User: The target is the pyocin activator protein PrtN, from unclassified Planctomycetota.

Target sequence, possibly a single domain: MSSNSEVKSIGIIKDLAELPLGAIISEDALAKIFDRHQVSVKRAVERKELPPSVRLFGEPVWTAGTLIAHLEKRLRVAADEQTKLEKRIGELTA

Starting antibody Fv, numbered sequentially along each chain: VH: EVQLQQSGPELVKPGASVKISCKASGYTFTKKYMNWVKQSHGKSLEWIGDIDPGTGETSYNQKFKARATLTVDKSSSTAYMELRSLTSEDSAVYYCVKLVGMLIFSDMKVVWGTGTTVTVSS VL: DIVMTQSPASLAVSLGQRATISCRASKSVFALGLQLLHWYQQKPGQPPKLLIYLASNLASGVPVRFSGSGSGTDFTLNIHPVEEEDVATYYCQHDGSSTLTFGSGTKLEIK

Predicted structure:
């Protein structure tokens, strides 16, 4: 996870936070939000970077709250992994 | 306005196949899944399957999987449902069905096609 | 597959009274914070029309005398007060599994 990818996720979270947490977001609506930040929904699905969806007549949908919680968790995990990597590099160069 | 215009009624013999069309207008065809639903006369509704018009990926109800084929033609914004090896139990009205709307407020809608009556004569 | 049991099969209700229609799923249709159960009205010669989505949300253009409730496996559609235009067949439908299913329908008549 690059720092550029983390900046894009923060922008997406800010846009989602303008919606009620219970708002139902279809895949094509999510794609519009992601496109504003030059992120592909299709690629994110392929990489398992989105939380599970439910399907309404086959259409994948999410809630804004579920999306925000998932993206925030991914940011925290990425920060923890970066900290672990920096600690190991420090041990090797000490 | 989203509209789903289906092909006209079909009268077919047992053992034959039928291919029903559903022409979509009023939205970007490739962005929402297209579903197919069967309604036998005076009976419940049965989901046949769905197709992603953008990728062509399909999911089927196991009851229909061996005999049904869902396809799309992006250039004409038309979805198709083919049903093979017809019997009298396949006499029904067939609908294409699509979810419209992006948010739960007042935007979520389900649009049904005009319906196609298939009659399988013995 | 989740089996939907809808009752009663038919219902006769006086104008102005309450109609109550039940839908029971063989397995929970609750997932990811959502009750994946919807209600439709179908009048003769017409396709079904969405009334209630996600158990309790009123679809656009549907009168407030329609309401939905329930969770997990047990769901109810209420019509109060019943009006002449409500003569129709009502269906529940779930999205709780990869194969969605409809209830067998409840025919509402005015007595």
């Amino acid at each position: 996870m690059s720092s550029n990818s983390e900046v894009k996720s923060i922008g997406i979270i800010k846009d989602l936070a303008e919606l009620p947490l219970g708002a139902i977001i279809s895949e094509d609506a999510l794609a519009k939000i992601f496109d504003r930040h030059q992120v592909s929904v299709k690629r994110a699905v392929e990489r398992k970077e989105l939380p599970p969806s439910v399907r309404l007549f086959g259409e994948p949908v999410w809630t804004a709250g579920t999306l925000i919680a998932h993206l925030e968790k991914r940011l925290r995990v990425a920060a923890d992994e970066q900290t672990k990597l920096e600690k190991r590099i420090g041990e090797l160069t000490a | 306005e989203v509209q789903l215009q289906q092909s006209g009624p079909e009268l077919v013999k047992p053992g034959a196949s039928v291919k029903i069309s559903c022409k979509a207008s009023g939205y970007t065809f490739t962005k929402k899944y297209m579903n197919w639903v069967k309604q036998s006369h005076g009976k419940s509704l049965e989901w046949i399957g769905d197709i992603d018009p953008g990728t062509g990926e399909t999911s089927y109800n196991q009851k229909f999987k061996a005999r049904a084929t869902l396809t799309v033609d992006k250039s004409s914004s038309t979805a198709y449902m083919e049903l093979r090896s017809l019997t009298s139990e396949d006499s029904a009205v067939y609908y294409c069905v699509k979810l419209v709307g992006m948010l739960i407020f007042s935007d979520m809608k389900v649009v049904w096609g005009t319906g196609t009556t298939v009659t399988v004569s013995s | 597959d989740i089996v939907m049991t809808q009752s009663p099969a038919s219902l006769a209700v006086s104008l102005g009274q309450r109609a109550t229609i039940s839908c029971r799923a063989s397995k929970s249709v609750f997932a990811l914070g959502l009750q994946l159960l919807h209600w439709y009205q179908q009048k003769p010669g017409q396709p079904p029309k969405l009334l209630i989505y996600l158990a309790s949300n009123l679809a656009s253009g549907v009168p407030v005398r329609f309401s939905g409730s329930g969770s997990g496996t047990d769901f109810t559609l209420n019509i109060h007060p019943v009006e002449e235009e409500d003569v129709a067949t009502y269906y529940c439908q779930h999205d709780g599994s990869s194969t969605l299913t409809f209830g067998s329908g409840t025919k509402l008549e005015i007595k």

Model: All the structures and binding outcomes here are computed predictions rather than measurements.

User: What does heavy K31L do?

Model: Heavy K31, in CDR-H1, only grazes target D28 and E59. With leucine, predicted affinity rises, and this mutant becomes the baseline. L31 rests against D28, and its backbone hydrogen-bonds to target Q38. The lysine made little use of the nearby acids, so a compact nonpolar side chain probably fits better.

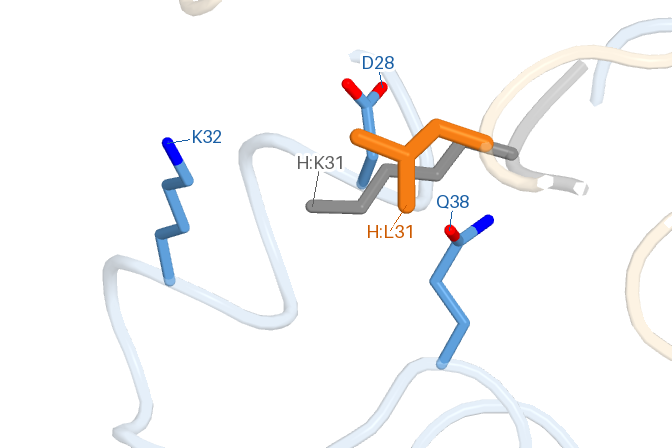
Heavy K31L beside target D28, K32 and Q38, with the old side chain gray, the new one orange and the target's residues blue. These views use one predicted model apiece and draw its polar contacts as dashes; some don't hold up in repeat predictions, and the text doesn't count them.

User: What about heavy Y33H, D52Q, F105M and V110L together?

Model: Y33 lies along target G58, E59 and P60 and hydrogen-bonds to K42. D52 pairs with that lysine but sits near the like-charged target E27. F105 skims target A23 and I24, and V110 touches F57. Predicted affinity is about level, so the baseline stays. H33 gains a hydrogen bond to E59, M105 reaches target L19 and P20, and L110 still meets F57. Q52 sheds both the repulsion and the salt bridge, so gains and losses may cancel.

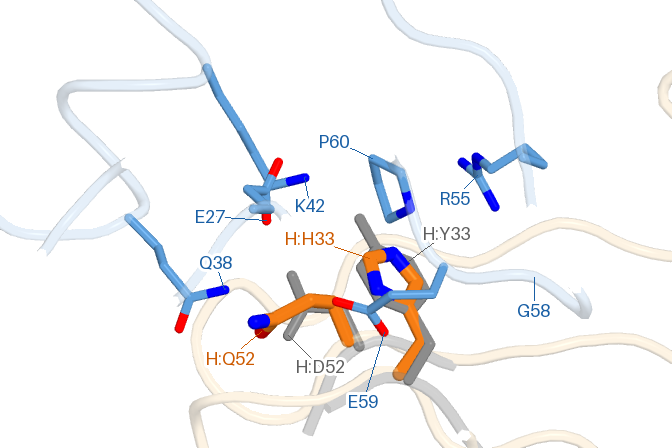
Heavy Y33H and D52Q with target E27, K42 and G58 to P60.

User: Light D95 contacts target R55 and L56 and hydrogen-bonds to the backbone of F57. How does light D95I fare?

Model: It brings a large predicted loss. I95 keeps L56 and a backbone hydrogen bond with F57, but loses R55, while heavy V37 and W112 lose contact with F57. A branched, nonpolar side chain may disturb how F57 sits between the two chains.

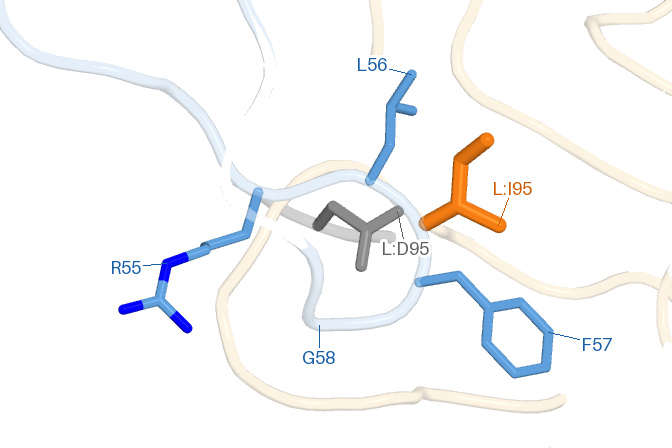
Light D95I with target R55 to G58.

User: And heavy L31I and L99R with light L32T and D95G?

Model: Besides the contacts of heavy L31 and light D95, this involves heavy L99 against target E59 and light L32 against target S53 and V54. The mutant is expected to be a weaker binder. I31 behaves like leucine, and R99 gains a salt bridge with E59 and a hydrogen bond to target S26. But T32 loses S53, and G95 does little more than brush R55. Those losses may outweigh the new charge pair.

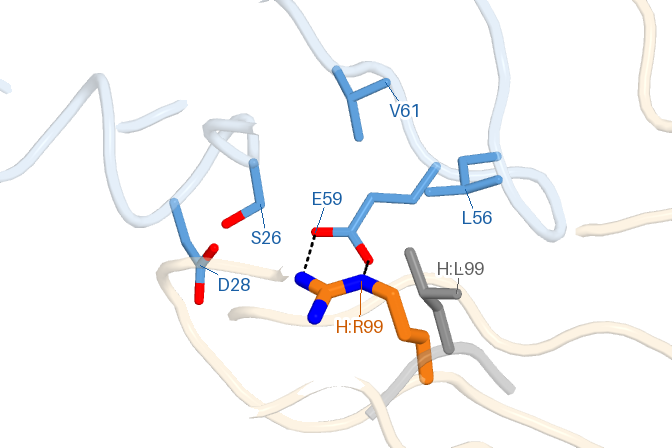
Heavy L99R with target S26, D28 and E59.

User: What happens with heavy K32Y?

Model: Heavy K32 forms salt bridges with target D28 and E59 and a hydrogen bond with S26. Predicted affinity falls. Tyrosine touches both acids and hydrogen-bonds to D28, but it is neutral, which suggests that this acidic patch favors a positive charge.

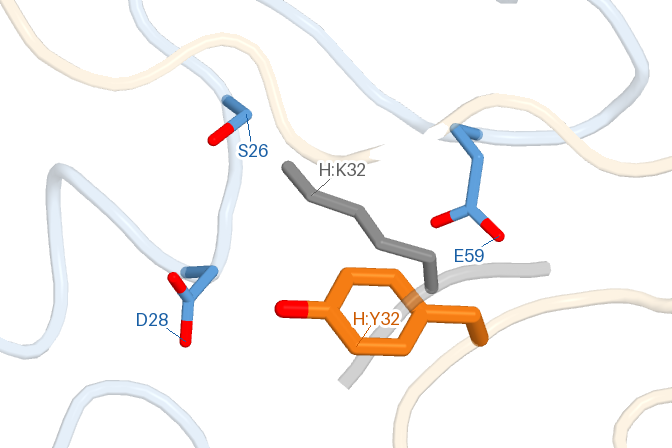
Heavy K32Y with target S26, D28 and E59.

User: How about heavy L31M, Y33T, L103K and I104K?

Model: L31 and Y33 sit by target D28 and the G58 to P60 stretch. In CDR-H3, L103 leans on target A29 and K32, and I104 on target L19 and I33. The result is a predicted loss. The pose shifts, M31 moves to target S26 and E59, T33 loses P60 and K42, and neither new lysine finds a lasting partner. Positive charge plausibly suits neither a nonpolar patch nor the neighborhood of target K32, though no mutation is isolated here.

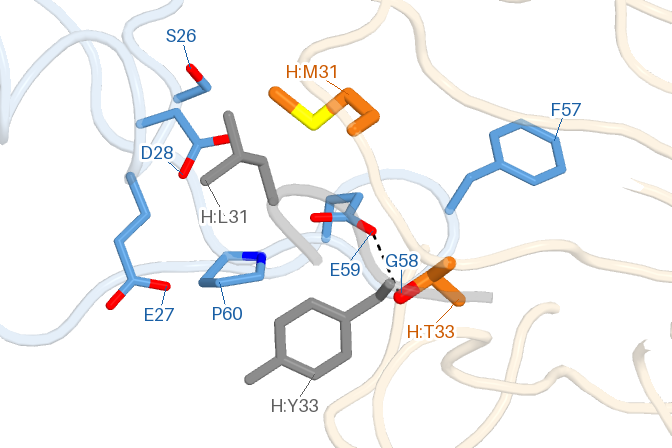
Heavy Y33T and L31M with target S26 to D28 and F57 to P60.

User: What does heavy K32E do at the lysine that bridges target D28 and E59?

Model: Predicted affinity falls. The salt bridges vanish, and E32 puts a negative charge close to D28. As with tyrosine, losing the positive charge is the likely cost, here with repulsion added.

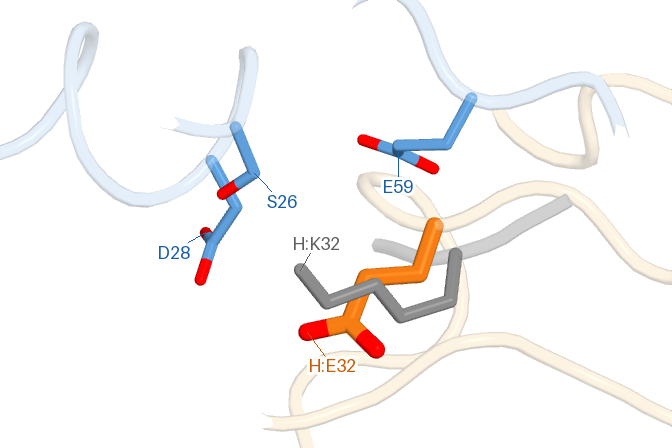
Heavy K32E with target S26, D28 and E59.

User: And heavy Y33L, where the tyrosine covers target G58 to P60 and hydrogen-bonds to K42?

Model: This mutant is expected to bind more weakly. Leucine keeps G58 and E59 but loses P60 and K42. A flat ring able to hydrogen-bond probably suits this surface better, which also fits the earlier histidine mutant holding level.

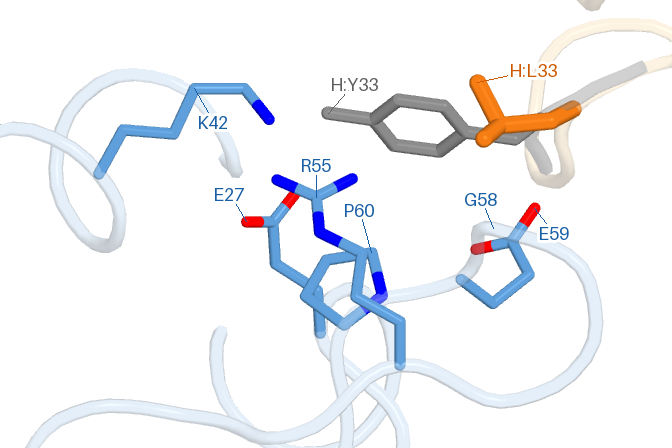
Heavy Y33L with target K42 and G58 to P60.

User: What about light L54W?

Model: Light L54, in CDR-L2, makes only glancing contact with target I24 and L56. The mutation gives a predicted loss. Tryptophan reaches target I24, V54, V61 and T63, but heavy Y33 loses packing against G58 and E59, and heavy V37 against F57. The large ring may gain its own contacts by unseating others.

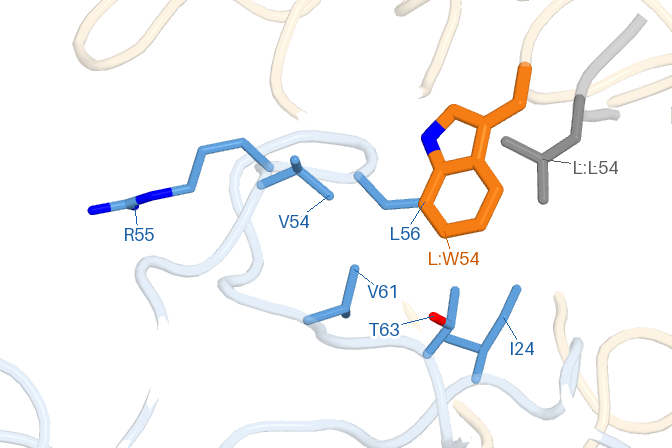
Light L54W with target I24, V54, V61 and T63.

User: Next are heavy N35D, L103Q and I104W with light L32E. How do they do?

Model: Heavy N35 hydrogen-bonds to the backbone of target F57. Heavy L103 and I104 cover target A29, K32, L19 and I33, and light L32 meets target S53 and V54. Predicted affinity drops. D35 loses the hydrogen bond, as aspartate lacks the amide donor. Q103 and W104 hardly reach the target, and E32 trades S53 for P52. Any of these could contribute.

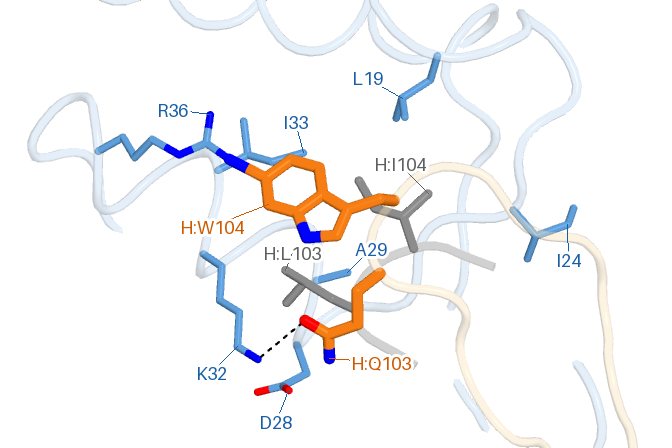
Heavy I104W and L103Q with target L19, A29, K32 and I33.

User: What of heavy V110S with light L36E, D95Y and L100F?

Model: Heavy V110 and light D95 and L100 all border target F57, while light L36 touches target V54. The predicted loss is large. No reliable binding arrangement emerges, so contacts cannot explain it. Crowding F57 with aromatics while making nonpolar positions polar is one possible cause.

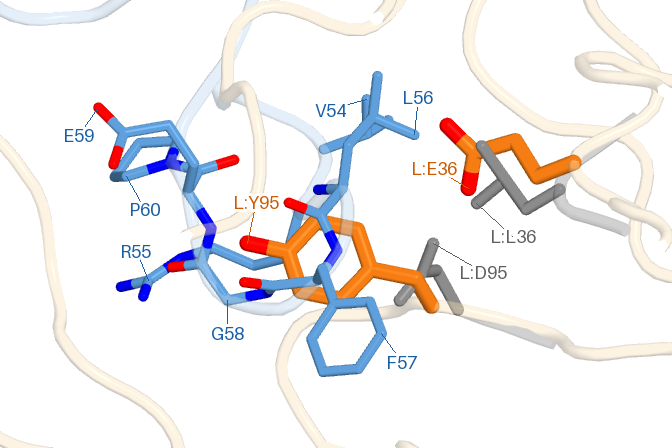
Light D95Y and L36E laid onto the baseline's pose, with target V54 to P60.

User: And heavy V97F, F105N and V110N with light D95I?

Model: Heavy V97 and V110 and light D95 all meet target F57, and heavy F105 is at the edge of target A23 and I24. This is expected to be a far weaker binder, and its placement on the target is too uncertain to read. D95I was very costly alone, so it could account for much of this.

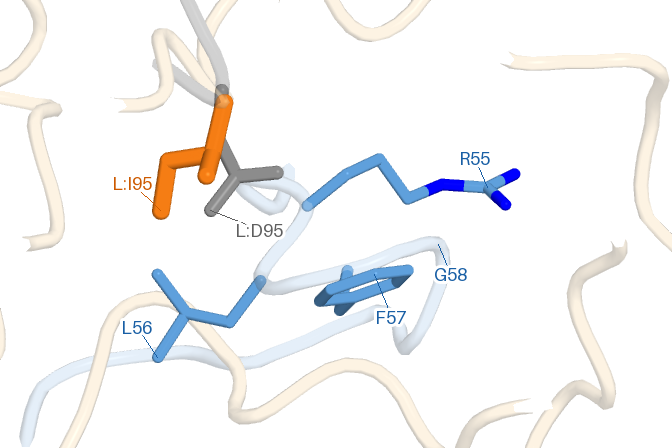
Light D95I laid onto the baseline's pose, with target R55 to G58.

User: What does heavy F105H do alone, given that light touch on target A23 and I24?

Model: Predicted affinity is essentially unchanged, and the baseline stays. Histidine makes no consistent contact, suggesting that this side chain contributes little in the baseline's pose.

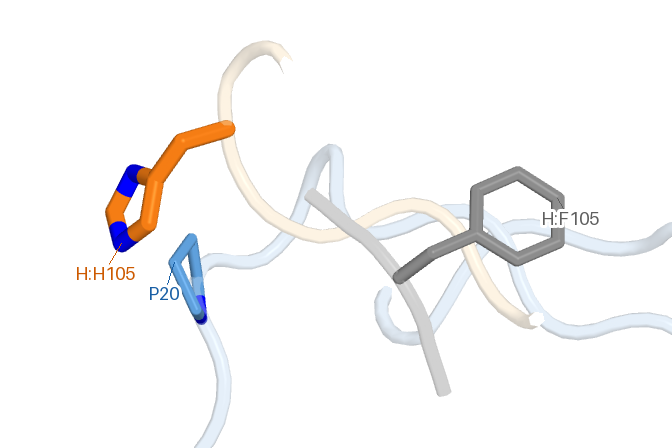
Heavy F105H near target P20, with the baseline laid onto the mutant's pose.

User: How about heavy F105I with light L32P, D95S and S97E?

Model: Heavy F105 is peripheral and light S97 has no regular partner, whereas light L32 holds target S53 and V54, and light D95 holds R55 to F57. Predicted affinity falls sharply. I105 stays marginal, E97 finds nothing, P32 loses its contacts, and S95 only skims R55 and L56. Proline may distort CDR-L1, since light L34 also loses target I24, but the cause is not isolated.

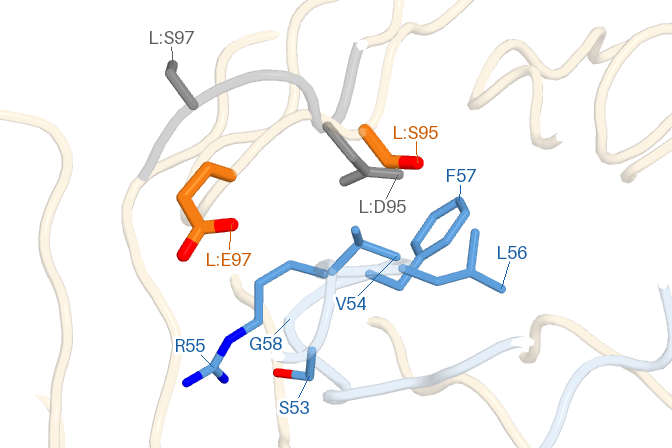
Light D95S and S97E with target S53 to G58.

User: And heavy T30P, L103E and S106T with light D95S?

Model: Heavy T30 brushes target Q38, L103 lies against target A29 and K32, and S106 has no stable contact. Light D95 meets target R55 to F57. This brings a predicted gain and a new baseline. E103 forms a salt bridge with target K32 and hydrogen bonds with S26 and the backbone of A29. T106 settles against target P20 and A23, S95 against F57, and P30 makes no lasting contact. Charge pairing at 103 is an attractive explanation, since mutants with lysine or glutamine there fared worse, but all carried other mutations. D95S appears in both a gain and a large loss, so its own effect is unresolved.

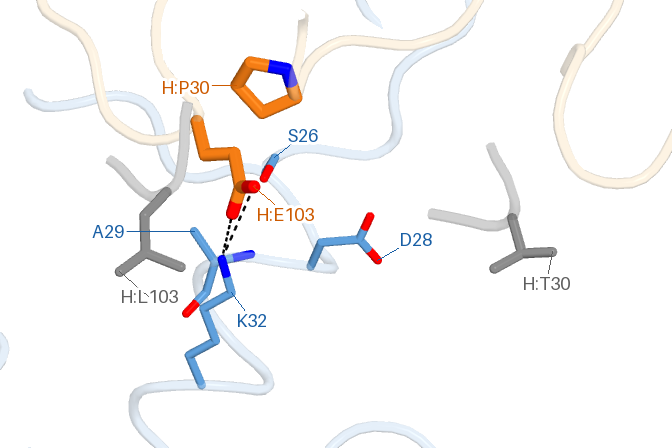
Heavy L103E and T30P with target S26, D28, A29 and K32.

User: Which design is best overall?

Model: This last mutant, which carries heavy T30P, K31L, L103E and S106T and light D95S. It is expected to be a much stronger binder than the start, with moderate confidence in the modelled interface.

Final sequence: VH: EVQLQQSGPELVKPGASVKISCKASGYTFPLKYMNWVKQSHGKSLEWIGDIDPGTGETSYNQKFKARATLTVDKSSSTAYMELRSLTSEDSAVYYCVKLVGMEIFTDMKVVWGTGTTVTVSS VL: DIVMTQSPASLAVSLGQRATISCRASKSVFALGLQLLHWYQQKPGQPPKLLIYLASNLASGVPVRFSGSGSGTDFTLNIHPVEEEDVATYYCQHSGSSTLTFGSGTKLEIK

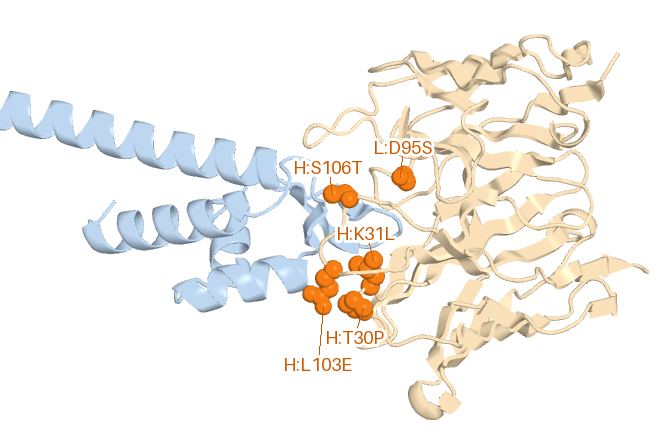
The final complex, with the target pale blue, the binder pale orange and side chains that differ from the start as orange spheres.

User: What does this target want from a binder?

Model: The predictions favor a snug, mostly nonpolar pocket for target F57, lined by heavy L99, M108 and V110 and light L100. Heavy N35 hydrogen-bonds to the F57 backbone, and light 95 is best kept small and polar.

Around that pocket, they favor lysine at heavy 32 facing target D28, leucine at heavy 31, and a ring such as tyrosine at heavy 33 over target G58 and E59. More tentatively, they favor glutamate at heavy 103 facing target K32, nonpolar contact from heavy I104 and T106 near target L19 and P20, and leucines at light 32, 34 and 36 along the strands bearing target I24, V54 and T63. Heavy 105 appears tolerant.

They argue against removing the positive charge at heavy 32, bulky residues at light 95, tryptophan at light 54 and, less certainly, lysines at heavy 103 and 104. Extra local contacts do not ensure a predicted gain when the rest of the interface loosens.